Biochemist: The target is a DUF4258 domain-containing protein from Hyphomicrobiales, possibly just one domain of it: MAFENEAGRLRRIARRGTIFFTNHAEIERKKDGIEKLDVINVLGRCTVSLVEVNKENGEEEWRAEGTDNDGRKITAVVVAYEDVAEVKIVTTWANKK

The starting design is an 83-residue minibinder: MKIVEDFDFTEDMEGMKPDDDEDVEKALELLYQIIEELKSNGPDEIYIFLRVKEKQRKLAKRLVKAVKESGDPNVNVYITLED

Computed backbone of the complex, before any changes:
């Protein structure tokens, strides 16, 4: 998979760095019944399936994927600021099984 | 037992500067009061989500780092940004 390096970096930042939830991410996770801790756990154990530049703001967004305790696939779109060890959670959703 | 709690620090941090050590100590004292209160319930793990304004982000990050440096592996602090 082309994004194993990004996944490792994201897992490290999620464990050792600072995690920020945006207001939009809070709105979206509530729509799908995702708990904040589910998102945190996904980031600590994730794979990264897509790296894409957001055309509106120029930020590189990483699509992190994992499962919750109920077996649902959870996706979080994040921006990693590696130089300051921060990750911003832009949005998240649960995939249908 | 896990404790997961949200705390709104937007008013508590109003007017505080992230580069003022006295302001950082005041905010951290409040956070530790919360942590000690939660610990009195006997949890295995504590997860705290601090709600702050975007302009308070740097101060909040200093608090998160301070708690991590204290070395308690059962206390976890995260940030939720108000618009």
């Amino acid at each position: 998979m082309a994004f194993e390096n990004e996944a490792g970096r994201l897992r490290r930042i999620a464990r050792r760095g600072t995690i920020f939830f945006t207001n939009h991410a809070e709105i979206e996770r509530k729509k799908d019944g995702i708990e904040k801790l589910d998102v945190i756990n996904v980031l600590g154990r994730c794979t990264v399936s897509l790296v894409e530049v957001n055309k509106e703001n120029g930020e590189e967004e990483w699509r992190a994927e994992g499962t919750d305790n109920d077996g649902r696939k959870i996706t979080a779109v994040v921006v990693a600021y590696e130089d300051v060890a921060e990750v911003k959670i832009v949005t998240t959703w649960a995939n249908k099984k | 037992m896990k404790i997961v709690e949200d705390f709104d620090f937007t008013e508590d941090m109003e007017g505080m500067k992230p580069d003022d050590d006295e302001d950082v100590e005041k905010a951290l004292e409040l956070l530790y009061q919360i942590i000690e209160e939660l610990k009195s319930n006997g949890p295995d793990e504590i997860y705290i989500f601090l709600r702050v304004k975007e302009k308070q982000r740097k101060l909040a990050k200093r608090l998160v780092k301070a708690v991590k440096e204290s070395g308690d592996p059962n206390v976890n602090v995260y940030i939720t940004l108000e618009d």

Where do they meet?

Structural biologist: The binder's third strand pairs with the target's strand at Ile19 and Phe21. Its sheet also covers the target's helical Lys36, Leu37 and Ile40, while its second helix reaches target Phe20 and Glu86. Every structure and change in binding here is computed, not measured. Each trial edits the best binder so far, called the reference.

Biochemist: The first trial changes tyrosine 47 to tryptophan and arginine 57 to glutamine. Tyr47 rests on target Leu37; Arg57 lies against target Phe20 and forms a salt bridge with Glu86. How well does this version bind?

Structural biologist: Far less well, by prediction, and no reliable bound structure emerges. The larger ring may fit poorly, or glutamine may cover Phe20 badly, but I can't separate the two.

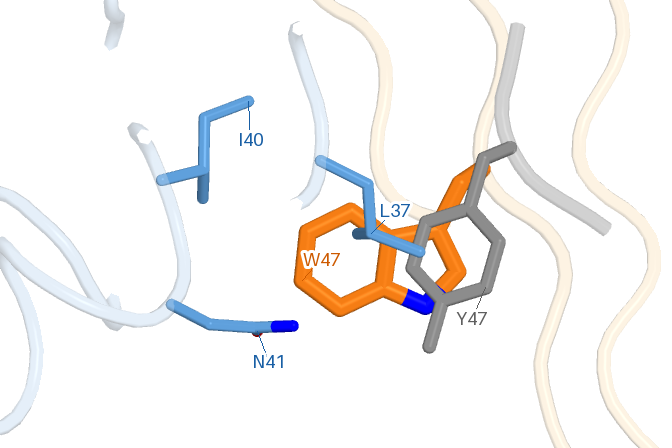
Tyrosine 47 to tryptophan, with the old side chain gray, the new one orange, and target Leu37, Ile40 and Asn41 blue. Only one of the repeated predictions is pictured each time, with dashes for its possible hydrogen bonds; the description keeps to bonds found in a majority of the models.

Biochemist: Take lysine 2 to glutamine, aspartate 6 to glutamate, tyrosine 78 to tryptophan and threonine 80 to serine. On the target, the originals respectively graze Leu37, pair with the charge of Lys36, cover Ile19 and Ile40, and touch Glu26. Would I regret ordering this?

Structural biologist: Probably; predicted binding gets much worse, and the binder's placement becomes uncertain. Two edits sit on the pairing strand, where tryptophan might crowd the target and serine gives up a methyl group.

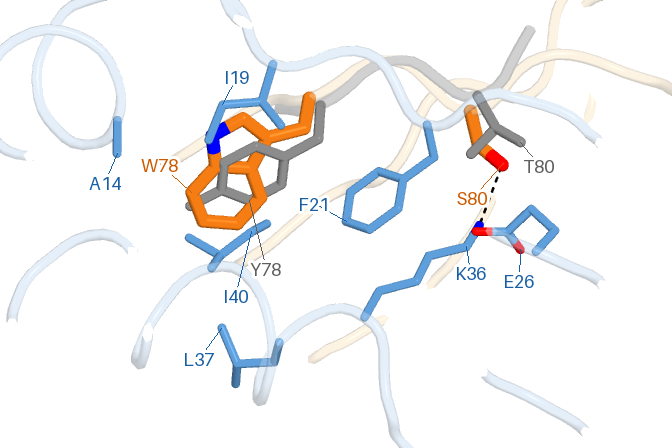
Tyrosine 78 to tryptophan and threonine 80 to serine, near target Ile19, Glu26 and Ile40.

Biochemist: Now valine 64 to serine and glutamate 82 to isoleucine. Val64, in the second helix, brushes target Thr18; Glu82, in the tail, has no lasting partner. Gain, loss or wash?

Structural biologist: A predicted gain, so both enter the reference. Ser64 and Ile82 only skim target Thr18 and Asn23, respectively, while binder Lys68 and Asp83 lose hydrogen bonds to target Gly17 and Asn23. The contacts don't explain the improvement.

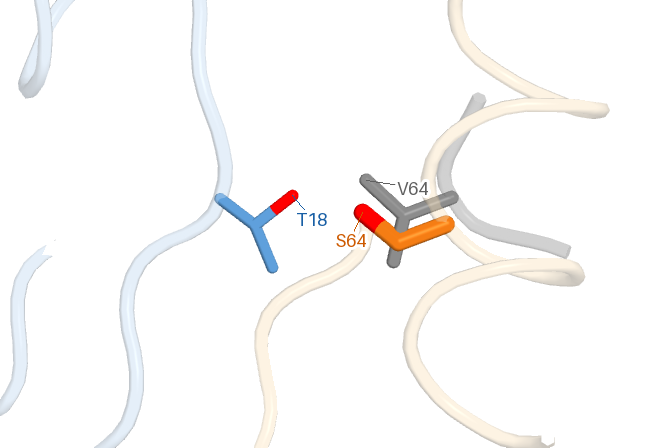
Valine 64 to serine, beside target Thr18.

Biochemist: Binder Phe49, on the second strand, sits against target Phe21, Lys36 and Ile40. Binder Leu81 touches target Phe20 and makes backbone hydrogen bonds with Phe21 and Asn23. Would phenylalanine 49 to isoleucine plus leucine 81 to alanine give me a better binder?

Structural biologist: No, a far worse one is predicted, without a dependable pose. Both side chains shrink, so lost hydrophobic packing is plausible, though this trial can't say where.

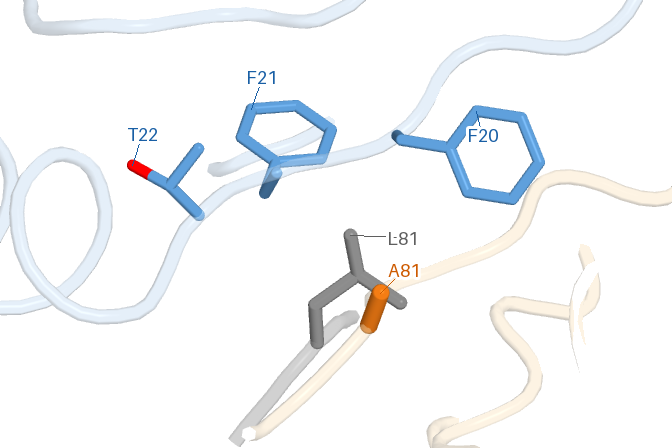
Leucine 81 to alanine, with target Phe20, Phe21 and Thr22.

Biochemist: Try phenylalanine 49 to methionine, at that same patch, with isoleucine 79 to glutamate. Ile79 pairs its backbone with target Ile19 and Phe21 and leans on Phe20. Will the binder engage more strongly?

Structural biologist: No, much less strongly in the prediction, which finds no convincing complex. Burying a carboxylate beside target Phe20 is probably costly, and methionine may substitute poorly for a flat ring.

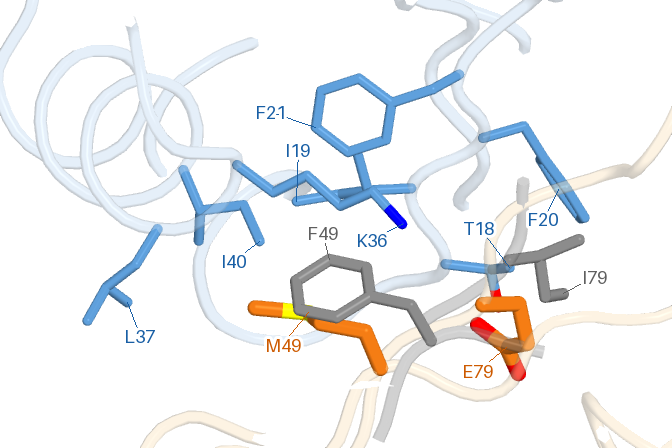
Isoleucine 79 to glutamate and phenylalanine 49 to methionine, around target Phe20, Phe21, Lys36 and Ile40.

Biochemist: How would you describe the impact of leucine 81 to valine and isoleucine 82 to threonine? The old side chains meet target Phe20 and, faintly, Asn23.

Structural biologist: Positive, the prediction says, and both carry forward. Val81 keeps the backbone bonds but leaves Phe20, and Thr82 still grazes Asn23. Binder Thr80 gains contact with target Phe21 and Lys36, while binder Phe49 loses Phe21. Valine's preference for strands may help seat this edge.

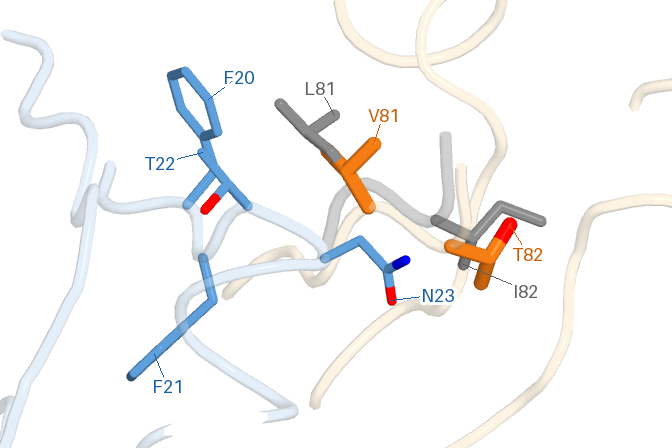
Leucine 81 to valine and isoleucine 82 to threonine, along target Phe20 through Asn23.

Biochemist: Next come arginine 57 to lysine, tyrosine 78 to tryptophan, threonine 82 to alanine and aspartate 83 to asparagine. Arg57 meets target Phe20 and Glu86, Tyr78 covers target Ile19 and Ile40, and the tail pair brush target Asn23. How well does this bind?

Structural biologist: Far less well than the reference, as modelled, with no trustworthy contacts to inspect. Tryptophan at 78 now appears in two large losses, which suggests excess bulk without isolating it.

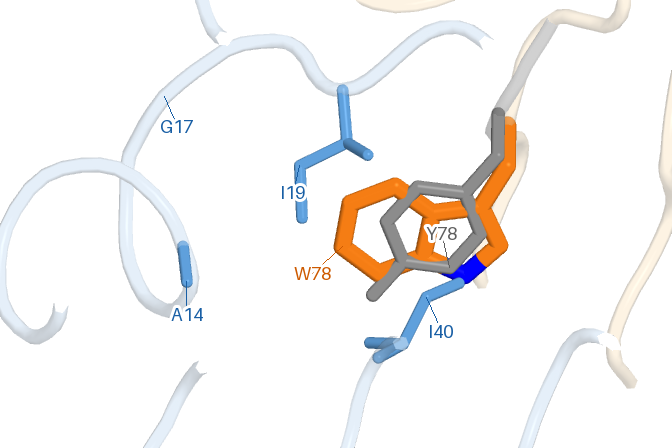
Tyrosine 78 to tryptophan, near target Ala14, Gly17, Ile19 and Ile40.

Biochemist: Binder Thr80 lies among target Phe21, Glu26 and Lys36. Is threonine 80 to valine something I'd regret ordering?

Structural biologist: No, it improves predicted binding and joins the reference. Val80 keeps those neighbors, and binder Val81 now reaches target Phe20. Replacing a hydroxyl with a methyl preserves the shape and probably suits the aromatic ring and the carbon stems of the charged residues.

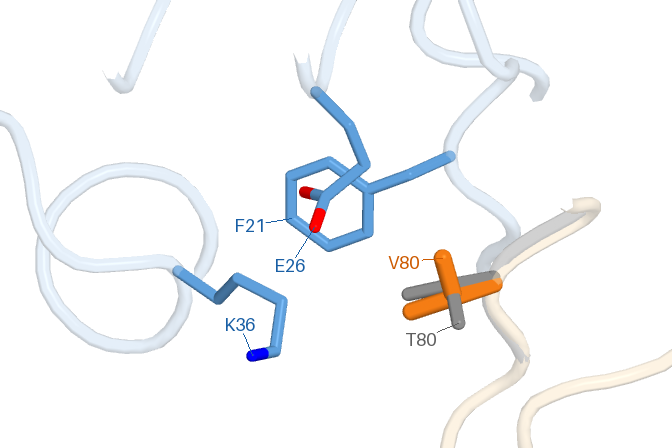
Threonine 80 to valine, among target Phe21, Glu26 and Lys36.

Biochemist: Quick check on valine 81 to glycine, given valine's contact with target Phe20 and backbone bonds to Phe21 and Asn23: gain, loss or wash?

Structural biologist: A predicted wash, so valine stays. Glycine retains only the bond to Phe21, and binder Arg57 comes near the like charge of target Lys88. A side chain at 81 seems dispensable, which points to the edit at 49 as the likelier problem in the trial with Ala81.

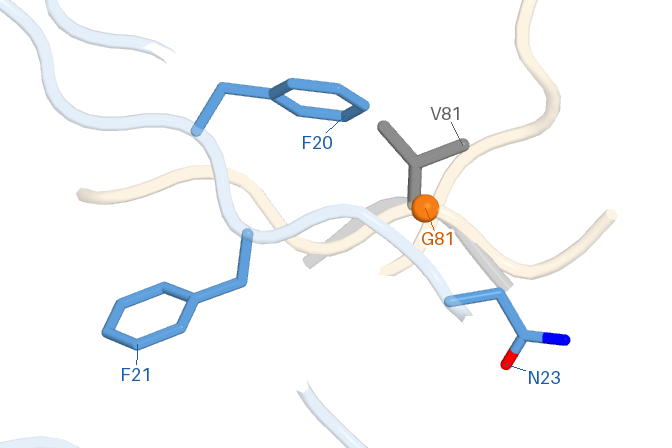
Valine 81 to glycine, beside target Phe20, Phe21 and Asn23.

Biochemist: Would tyrosine 32 to glutamate with threonine 82 to isoleucine give me a better binder? Tyr32, in the first helix, has no consistent target contact, and Thr82 just reaches target Asn23.

Structural biologist: No, an equivalent one is expected, and the reference stands. Glu32 finds no partner and Ile82 stays marginal, so both probably contribute little to the interface.

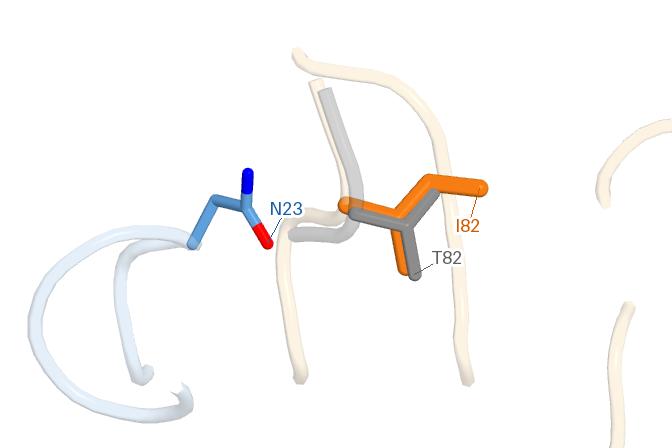
Threonine 82 to isoleucine, next to target Asn23.

Biochemist: Consider arginine 51 to tyrosine, lysine 61 to phenylalanine, tyrosine 78 to arginine and valine 80 to threonine. Arg51 and Lys61 form salt bridges with target Glu26 and Glu86, respectively, and Lys61 also contacts target Thr18 and Val84. Tyr78 covers target Ile19 and Ile40, and Val80 meets target Phe21, Glu26 and Lys36. Will this engage more strongly?

Structural biologist: No, predicted binding is far weaker, and the pose is unresolved. Removing both salt bridges, putting charge beside isoleucines and undoing the helpful valine could all contribute.

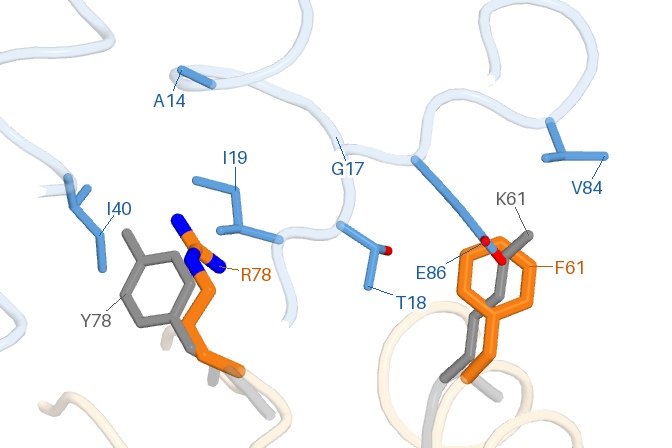
Lysine 61 to phenylalanine and tyrosine 78 to arginine, with target Thr18, Ile19, Ile40, Val84 and Glu86.

Biochemist: What is the impact of glutamate 22 to lysine, arginine 57 to leucine, tyrosine 78 to glutamine and valine 81 to leucine? Glu22 has no regular partner. Arg57 meets target Phe20 and Glu86, Tyr78 target Ile19 and Ile40, and Val81 target Phe20, Phe21 and Asn23.

Structural biologist: Positive, by prediction, making this the reference. Lys22 still has no partner. Leu57 gives up the salt bridge but stays on Phe20. Gln78 leaves Ile40, keeps Ile19 and hydrogen-bonds to its backbone. Leu81 trades Phe20 for target Thr22, keeping its backbone bond only to Phe21.

Binder Ser64 also gains packing and a hydrogen bond with target Thr18, while binder Lys61 reaches target Phe20 and loses its bond to Val84. The new hydrogen bonds and nonpolar cover for Phe20 may explain the gain, but no single edit can be credited.

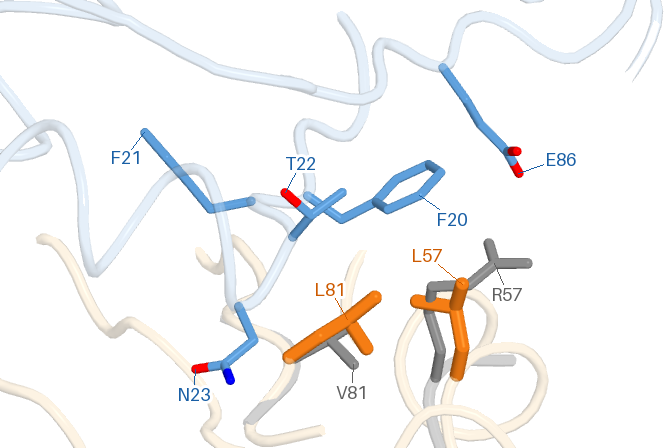
Valine 81 to leucine and arginine 57 to leucine, near target Phe20, Thr22 and Glu86.

Biochemist: Binder Arg51 now sits near another positive charge, target Lys30. After arginine 51 to lysine, how well does it bind?

Structural biologist: About as well, according to the prediction, so arginine remains. Lys51 makes no persistent target contact, suggesting that this position matters little in the present reference.

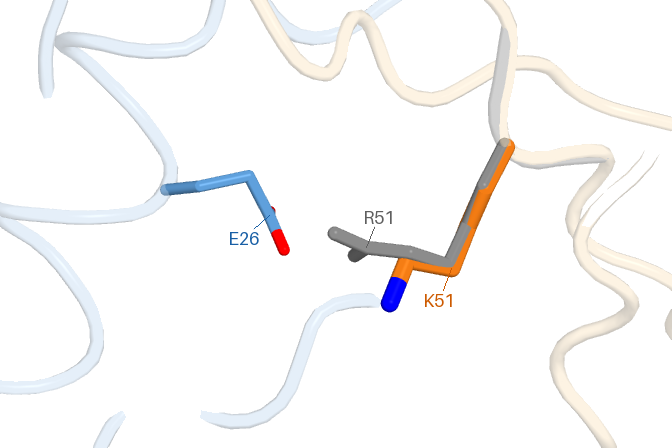
Arginine 51 to lysine, with target Glu26.

Biochemist: Would I regret aspartate 6 to glutamine, phenylalanine 49 to glutamine, isoleucine 79 to methionine and valine 80 to phenylalanine? Asp6 bridges to target Lys36 near Glu26, and Phe49 covers target Lys36 and Ile40. Ile79 runs along target Ile19 through Phe21, and Val80 meets target Phe21, Glu26 and Lys36.

Structural biologist: Probably; computed binding falls steeply, leaving no credible docked arrangement. The edits remove a salt bridge, make 49 polar and put a large ring where valine fits, so several things may go amiss together.

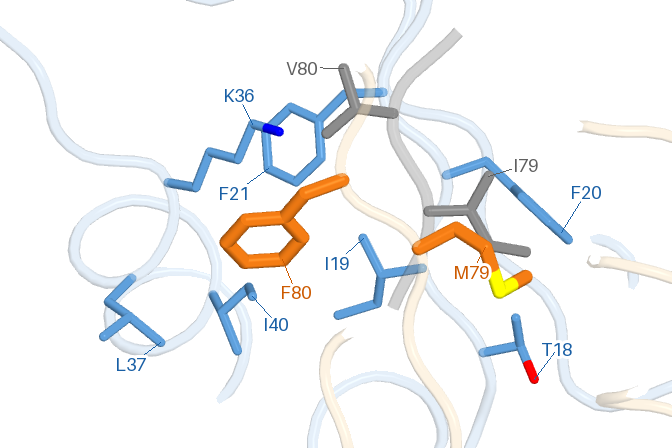
Valine 80 to phenylalanine and isoleucine 79 to methionine, facing target Ile19, Phe20, Phe21 and Lys36.

Biochemist: And phenylalanine 49 to aspartate alone, where the ring lies against target Lys36 and Ile40: gain, loss or wash?

Structural biologist: A large predicted loss. Asp49 forms a salt bridge with Lys36 but loses Ile40. Binder Gln78 picks up that isoleucine and drops its hydrogen bond to target Ile19. A charge pair apparently can't replace the hydrophobic cover, which fits the losses accompanying the other replacements of Phe49.

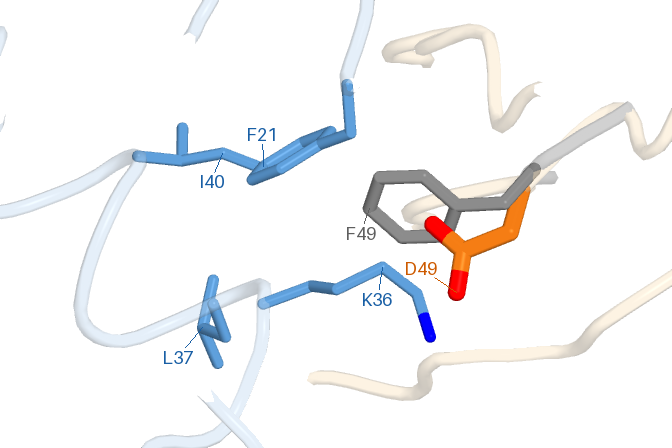
Phenylalanine 49 to aspartate, among target Phe21, Lys36, Leu37 and Ile40.

Biochemist: Binder Leu81 touches target Thr22 and pairs with the backbone of Phe21. Would leucine 81 to phenylalanine give me a better binder?

Structural biologist: No, a much worse one is predicted. Phe81 keeps both contacts and adds target Phe20, but binder Ser64 and Lys68 lose their packing against target Thr18 and Arg16. Since glycine, valine and leucine are all tolerated, the ring's bulk may be shifting the second helix away.

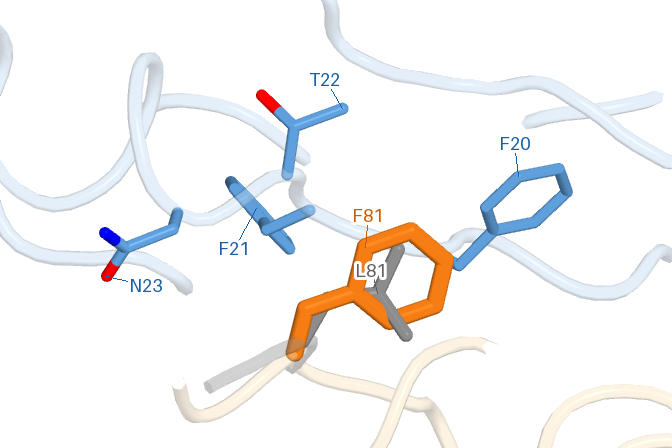
Leucine 81 to phenylalanine, alongside target Phe20 through Asn23.

Biochemist: Which design comes out best?

Structural biologist: The reference from the twelfth trial: MKIVEDFDFTEDMEGMKPDDDKDVEKALELLYQIIEELKSNGPDEIYIFLRVKEKQLKLAKRLSKAVKESGDPNVNVQIVLTD

It differs from the start by Lys22, Leu57, Ser64, Gln78, Val80 and Thr82. Its predicted binding is far better, and its interface is modelled with confidence.

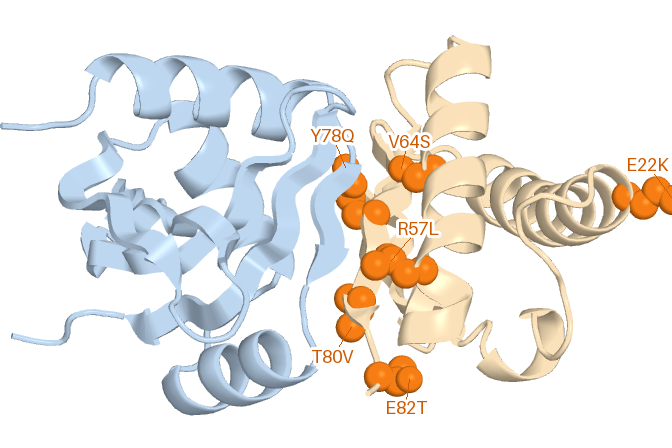
The whole final complex, with the target pale blue, the binder pale orange and side chains that differ from the start as orange spheres.

Biochemist: So what does this target want from a binder?

Structural biologist: The predictions favor a strand that pairs with target Ile19 and Phe21 through binder positions 79 and 81, supported by closely fitting nonpolar side chains. The clearest evidence is for phenylalanine at 49, over target Lys36 and Ile40, and valine at 80, against target Phe21.

Grouped edits give weaker support for binder Ile79 and Leu57 on target Phe20, binder Tyr47 on target Leu37, and polar side chains at 64 and 78 that hydrogen-bond to the target strand. The best design also keeps salt bridges from its Asp6 to target Lys36 and its Lys61 to target Glu86.

The predictions argue against aspartate at 49 and phenylalanine at 81, although each adds an interaction. Less certainly, they disfavor tryptophan at 78, charge at 78 or 79, and a large ring at 80.